User: The target is an anti-sigma factor antagonist from Dactylosporangium: MTSGQQPIRSSVRERTWRNVVNDETVWELTVHRDGRSARLATVGDLDLDSAPKLLTEVAGQLEAGVRELVIDLAGLVFIDSSGLGTLVGCWRRAQQAGATLIVANPGPDVSMTLEITGLDQILPIRHEKQTA

The starting nanobody, numbered sequentially, is: QVQLVETGGGLVQPGGSLRLSCTASGFTVRRYMINWVRQAPGKGLEWLSSIRGRRAIKTYADSVKGRFTISRDNAKNTLYLQMNSLQPDDTAVYFCARGLVFGGRPIAQYWGQGTQVTVSS

All structures and binding effects here, however plausible, are predicted rather than measured.

What happens with threonine in place of Arg30, alanine in place of Gly99 and valine in place of Ile107 in the binder?

Reply: Arg30 forms a salt bridge with target Glu24, Gly99 grazes target Asp109, and Ile107 rests against target Met112 and Ile116. Predicted affinity decreases sharply. No reliable binding pose emerges, and the blame cannot be divided among the substitutions. The starting design remains the parent sequence.

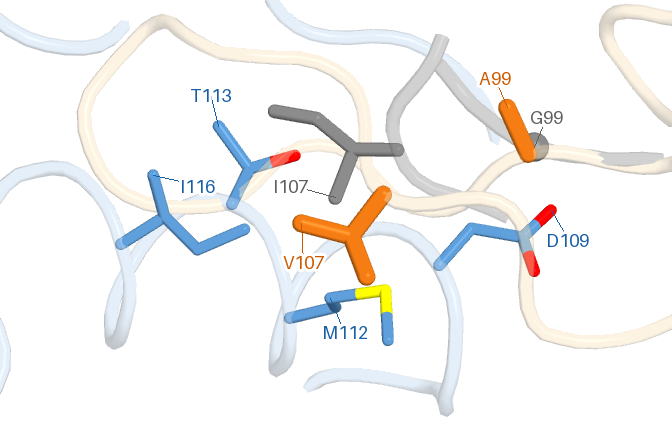
Valine in place of Ile107 and alanine in place of Gly99 are overlaid on the parent pose, with old side chains gray, new ones orange, and target Asp109, Met112, Thr113 and Ile116 blue. Each close-up shows one of several predicted models, with close polar atoms joined by dashes; a bond that most other predictions lack is treated as absent in the text.

User: What about asparagine in place of Tyr32, alanine in place of Arg52 and leucine in place of Gln109?

Reply: Tyr32 touches target Val77, Arg52 pairs with target Asp45 and Asp47 while leaning on Phe78, and Gln109 meets target Met112. This variant comes out far behind in the prediction, with no dependable pose. Losing the salt bridges may contribute, though that substitution is not isolated.

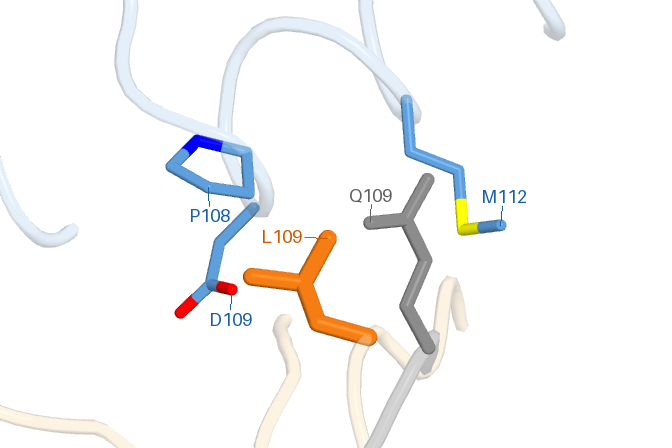
Leucine in place of Gln109 is overlaid on the parent pose beside target Pro108, Asp109 and Met112.

User: And valine in place of Ala108?

Reply: Ala108, in CDR3, only brushes target Met112. Computed binding goes down steeply. The variant cannot be placed with confidence; perhaps a branched side chain crowds the interface or distorts the loop.

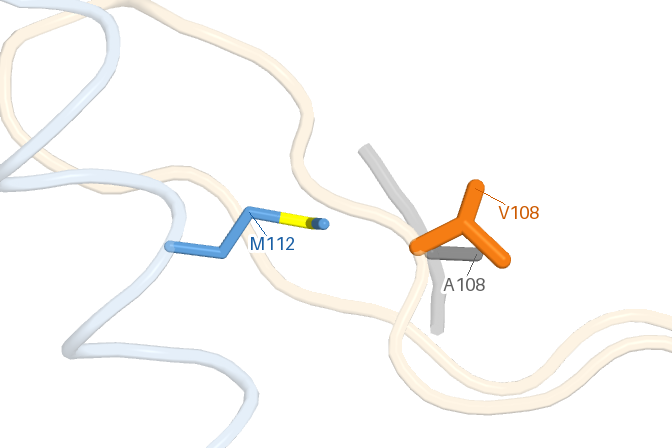
Valine in place of Ala108 is overlaid on the parent pose near target Met112.

User: What does tryptophan in place of Arg52 do?

Reply: This CDR2 arginine bridges target Asp45 and Asp47 and lies against Phe78. The substitution is predicted to weaken binding greatly. No convincing complex forms, probably because the bulky, neutral ring cannot supply the charge those aspartates favor.

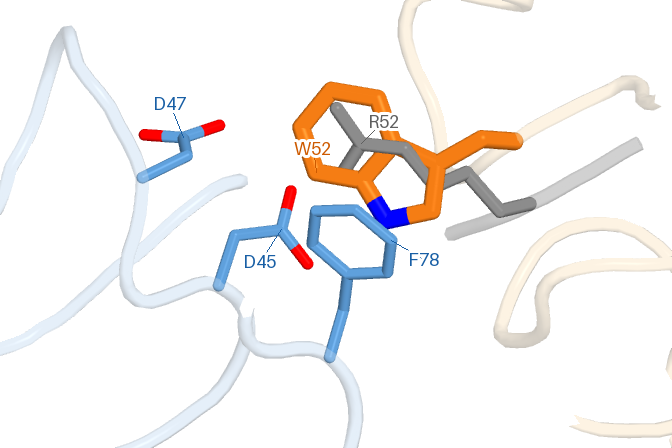
Tryptophan in place of Arg52 is shown with target Asp45, Asp47 and Phe78.

User: How about arginine in place of Tyr110?

Reply: Tyr110, in CDR3, sits against target Pro108. The variant is predicted to bind far more weakly. Its pose is uncertain, but aromatic rings stack well on proline, and a flexible, charged chain may be a poor substitute.

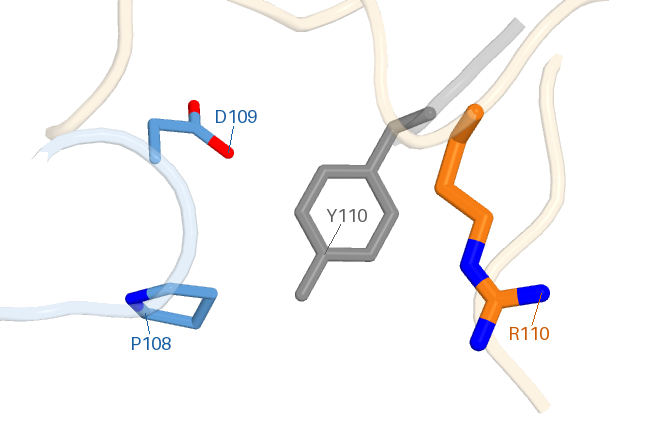
Arginine in place of Tyr110 appears with target Pro108 and Asp109.

User: And arginine in place of Gln109?

Reply: Gln109, in CDR3, rests on Met112 in a target helix. Predicted affinity increases, and this variant becomes the parent sequence. The arginine only skims target Pro108 and Met112, so its contacts do not explain the gain.

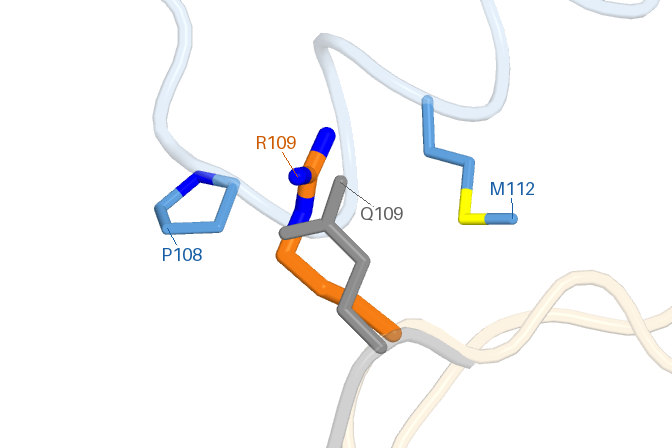
Arginine in place of Gln109 is drawn with target Pro108 and Met112.

User: What follows from histidine in place of Tyr32?

Reply: Tyr32, in CDR1, covers target Val77. Computed binding goes down, so tyrosine stays. Histidine makes only glancing contact with target Val77 and Asp109. Elsewhere, binder Arg55 loses its salt bridges to target Asp45 and Asp47, and binder Tyr110 leaves target Pro108. The smaller, more polar ring may seat the binder less well.

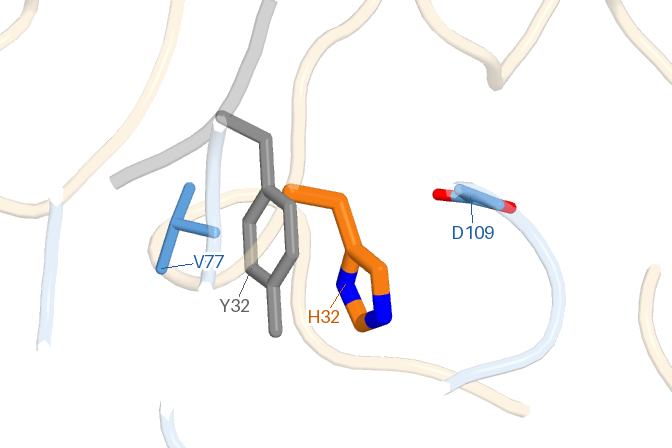
Histidine in place of Tyr32 is shown beside target Val77 and Asp109.

User: What about leucine in place of Arg52?

Reply: Arg52 still engages target Asp45, Asp47 and Phe78. Predicted affinity decreases greatly, and no trustworthy pose remains. Leucine could in principle pack against phenylalanine but cannot pair with aspartate, which suggests that hydrophobic contact is not enough here.

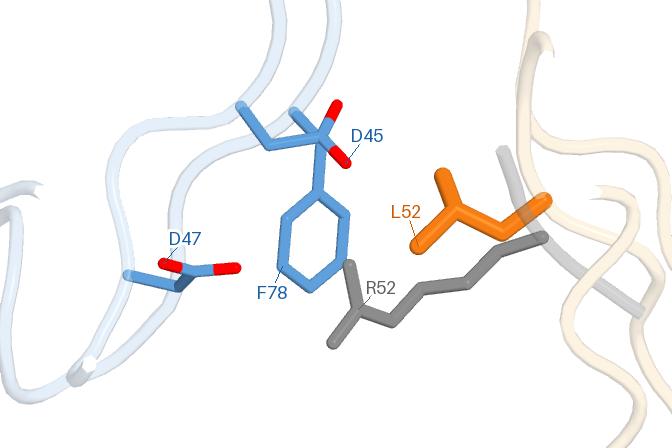
Leucine in place of Arg52 appears with target Asp45, Asp47 and Phe78.

User: And tyrosine in place of Arg54?

Reply: Arg54, in CDR2, lies along target Glu24, forms a salt bridge with it, and hydrogen-bonds to the backbone of target Thr25. Computed binding is about level, and the parent sequence stays. Tyrosine keeps only the packing against Glu24, so the polar bonds may add little, perhaps because water competes for them.

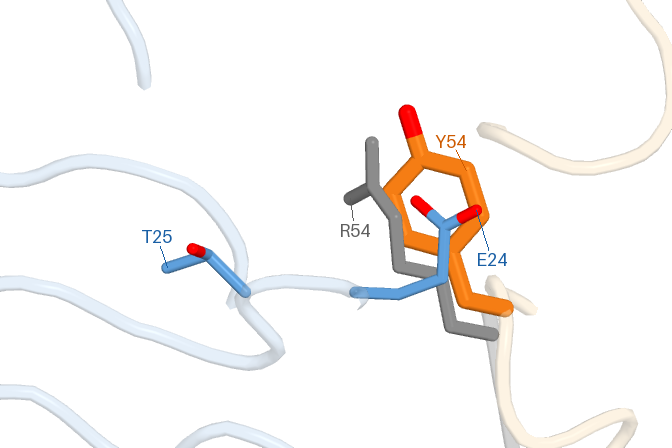
Tyrosine in place of Arg54 is drawn with target Glu24 and Thr25.

User: What happens with methionine in place of Leu100?

Reply: Leu100, in CDR3, contacts target Phe78 and Thr113. The variant is predicted to bind much more tightly and becomes the parent sequence. Methionine keeps Phe78 and trades Thr113 for target Asp109 and Val110, while binder Arg109 settles onto target Pro108. A longer, unbranched chain probably fits better between the target's loop and helix.

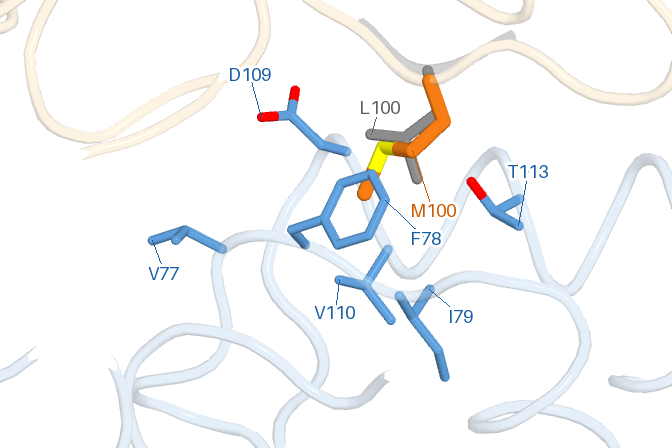
Methionine in place of Leu100 is shown among target Val77, Phe78, Ile79, Asp109, Val110 and Thr113.

User: How about methionine in place of Val101, leucine in place of Ile107 and histidine in place of Arg109?

Reply: Val101 has no lasting target contact, and Ile107 touches target Met112 and Ile116. Arg109 lies against target Pro108 and Met112 and hydrogen-bonds to the Pro108 backbone. The variant comes out far behind in the prediction and is dropped.

Met101 also finds no steady partner, Leu107 shifts to target Thr113 and Ile116, and His109 keeps only the Pro108 packing. Binder Phe102 exchanges target Asp80 and Thr113 for Thr117. Losing the hold on Met112 and the hydrogen bond may matter, but no substitution can be singled out.

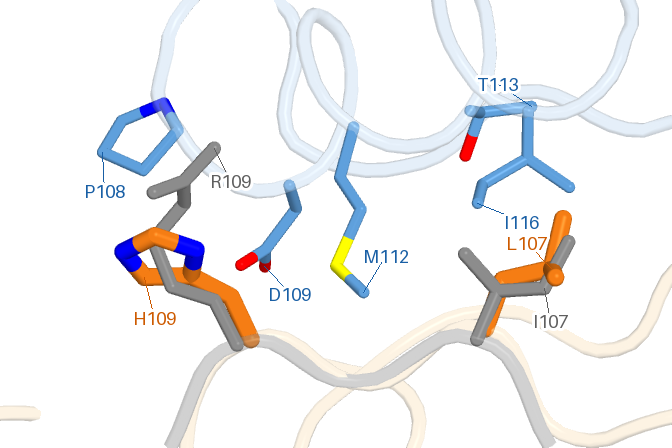
Leucine in place of Ile107 and histidine in place of Arg109 appear with target Pro108, Asp109, Met112, Thr113 and Ile116.

User: And lysine in place of Arg54, valine in place of Ile107 and asparagine in place of Arg109?

Reply: Arg54 packs and pairs with target Glu24, while Ile107 and Arg109 hold the target helix at Pro108, Met112 and Ile116. Together the substitutions are predicted to weaken binding, so none is kept.

Lys54 touches Glu24 without the salt bridge and hydrogen-bonds to the backbone of target Thr25. Val107 retains Met112 and Ile116. Asn109 keeps the backbone bond and Met112 but no longer packs against Pro108. The shorter side chains may cover the helix less fully, though their separate effects are unknown.

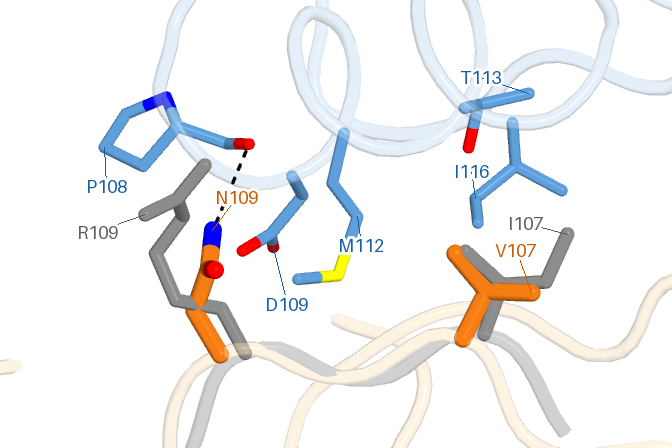
Asparagine in place of Arg109 and valine in place of Ile107 are drawn with target Pro108, Asp109, Met112, Thr113 and Ile116.

User: What does proline in place of Met33 do?

Reply: Met33, in CDR1, leans on target Phe78. Predicted affinity is essentially unchanged, and the parent sequence stands. Proline also meets Phe78. Binder Met100 gains target Ile79 while binder Arg30 stops packing against target Glu24, shifts that may offset each other.

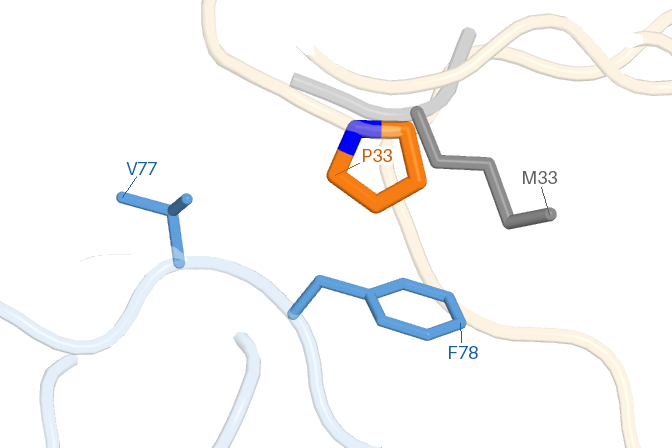
Proline in place of Met33 is shown beside target Val77 and Phe78.

User: What about proline in place of Met33 together with serine in place of Arg55 and leucine in place of Phe102?

Reply: Met33 touches target Phe78. Arg55, in CDR2, contacts target Val26 and now pairs with target Asp49. Phe102, in CDR3, lies against target Asp80, Leu84 and Thr113. Computed binding goes up, and all three substitutions enter the parent sequence.

Pro33 keeps Phe78, Ser55 keeps Val26 without the salt bridge, and Leu102 keeps Asp80 and Leu84. Again binder Met100 gains target Ile79, and binder Arg30 loses its packing against target Glu24. Since proline alone is neutral, the gain probably involves one or both of the other substitutions, but the contacts do not show how.

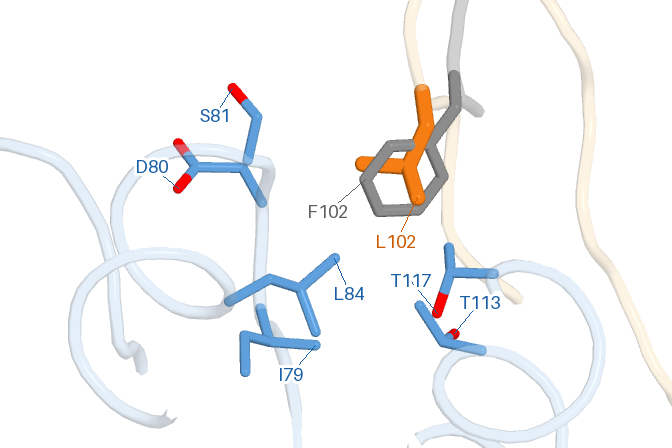
Leucine in place of Phe102 appears among target Ile79, Asp80, Ser81, Leu84, Thr113 and Thr117.

User: And isoleucine in place of Arg105?

Reply: Arg105, in CDR3, makes no persistent contact with the target. The variant comes out about even in the prediction and is not carried forward. Isoleucine is similarly unengaged, which likely explains the indifference, although binder Arg109 loses its packing against target Pro108.

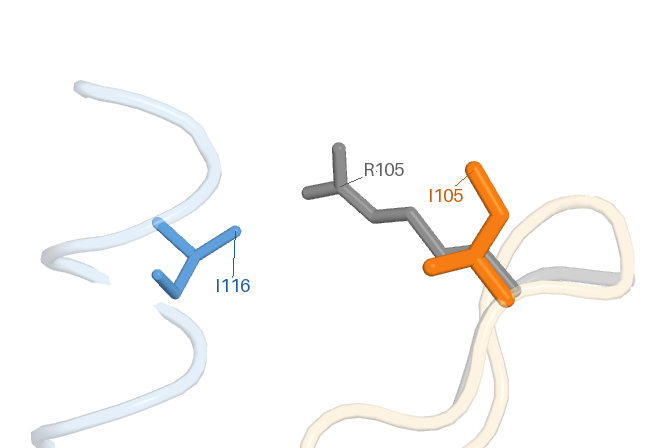
Isoleucine in place of Arg105 is drawn with target Ile116.

User: How about serine in place of Arg30?

Reply: Arg30, in CDR1, forms a salt bridge with target Glu24. Computed binding hardly moves, and arginine is retained. Serine has no stable target contact, so that bridge seems dispensable, possibly because binder Arg54 also pairs with Glu24.

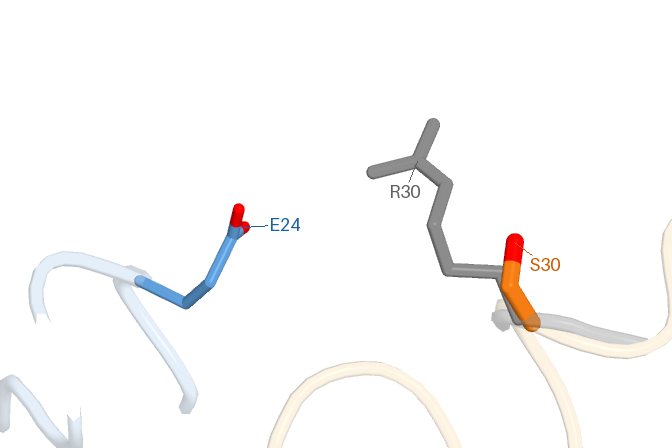
Serine in place of Arg30 is shown with target Glu24.

User: What happens with histidine in place of Arg52?

Reply: Arg52 continues to bridge target Asp45 and Asp47 and rest on Phe78. The variant is predicted to bind more weakly and is set aside. Histidine preserves the Phe78 contact but loses the salt bridges, probably because it is shorter and mostly uncharged.

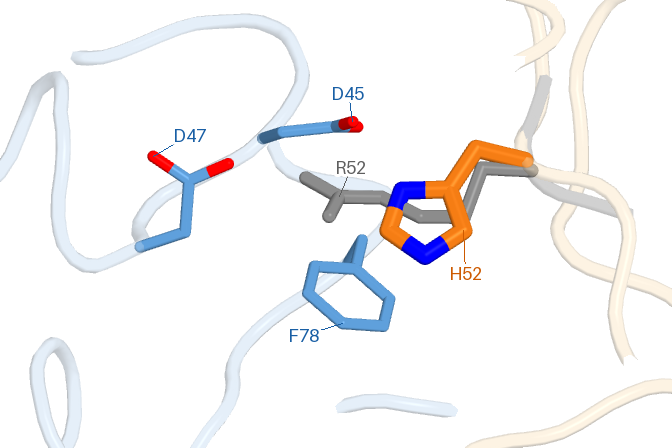
Histidine in place of Arg52 appears with target Asp45, Asp47 and Phe78.

User: Which design is best overall?

Reply: It is the parent sequence carrying Pro33, Ser55, Met100, Leu102 and Arg109. It comes out far ahead of the start in the prediction, with a confidently modelled interface: QVQLVETGGGLVQPGGSLRLSCTASGFTVRRYPINWVRQAPGKGLEWLSSIRGRSAIKTYADSVKGRFTISRDNAKNTLYLQMNSLQPDDTAVYFCARGMVLGGRPIARYWGQGTQVTVSS

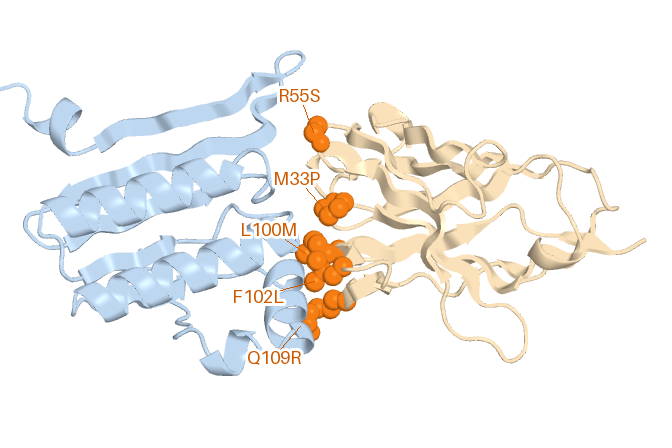
The whole final complex shows the target in pale blue and the binder in pale orange, with side chains that differ from the start as orange spheres.

User: What does this target want from a binder?

Reply: The predictions favor arginine at binder position 52, reaching target Asp45 and Asp47, and a flexible hydrophobic methionine at 100, between target Phe78 and Val110. They prefer tyrosine at 32 against target Val77, tyrosine at 110 against target Pro108, and arginine at 109 beside target Pro108 and Met112.

Binder Ile107 covers target Met112 and Ile116, though it is never varied alone, and binder Arg98 pairs with target Asp109 but is untested. Binder Pro33, Ser55 and Leu102 are favored as a group, while positions 30, 54 and 105 tolerate the single substitutions tried.

The predictions argue against removing the charge at binder position 52, putting histidine at 32 or arginine at 110, and enlarging Ala108 to valine.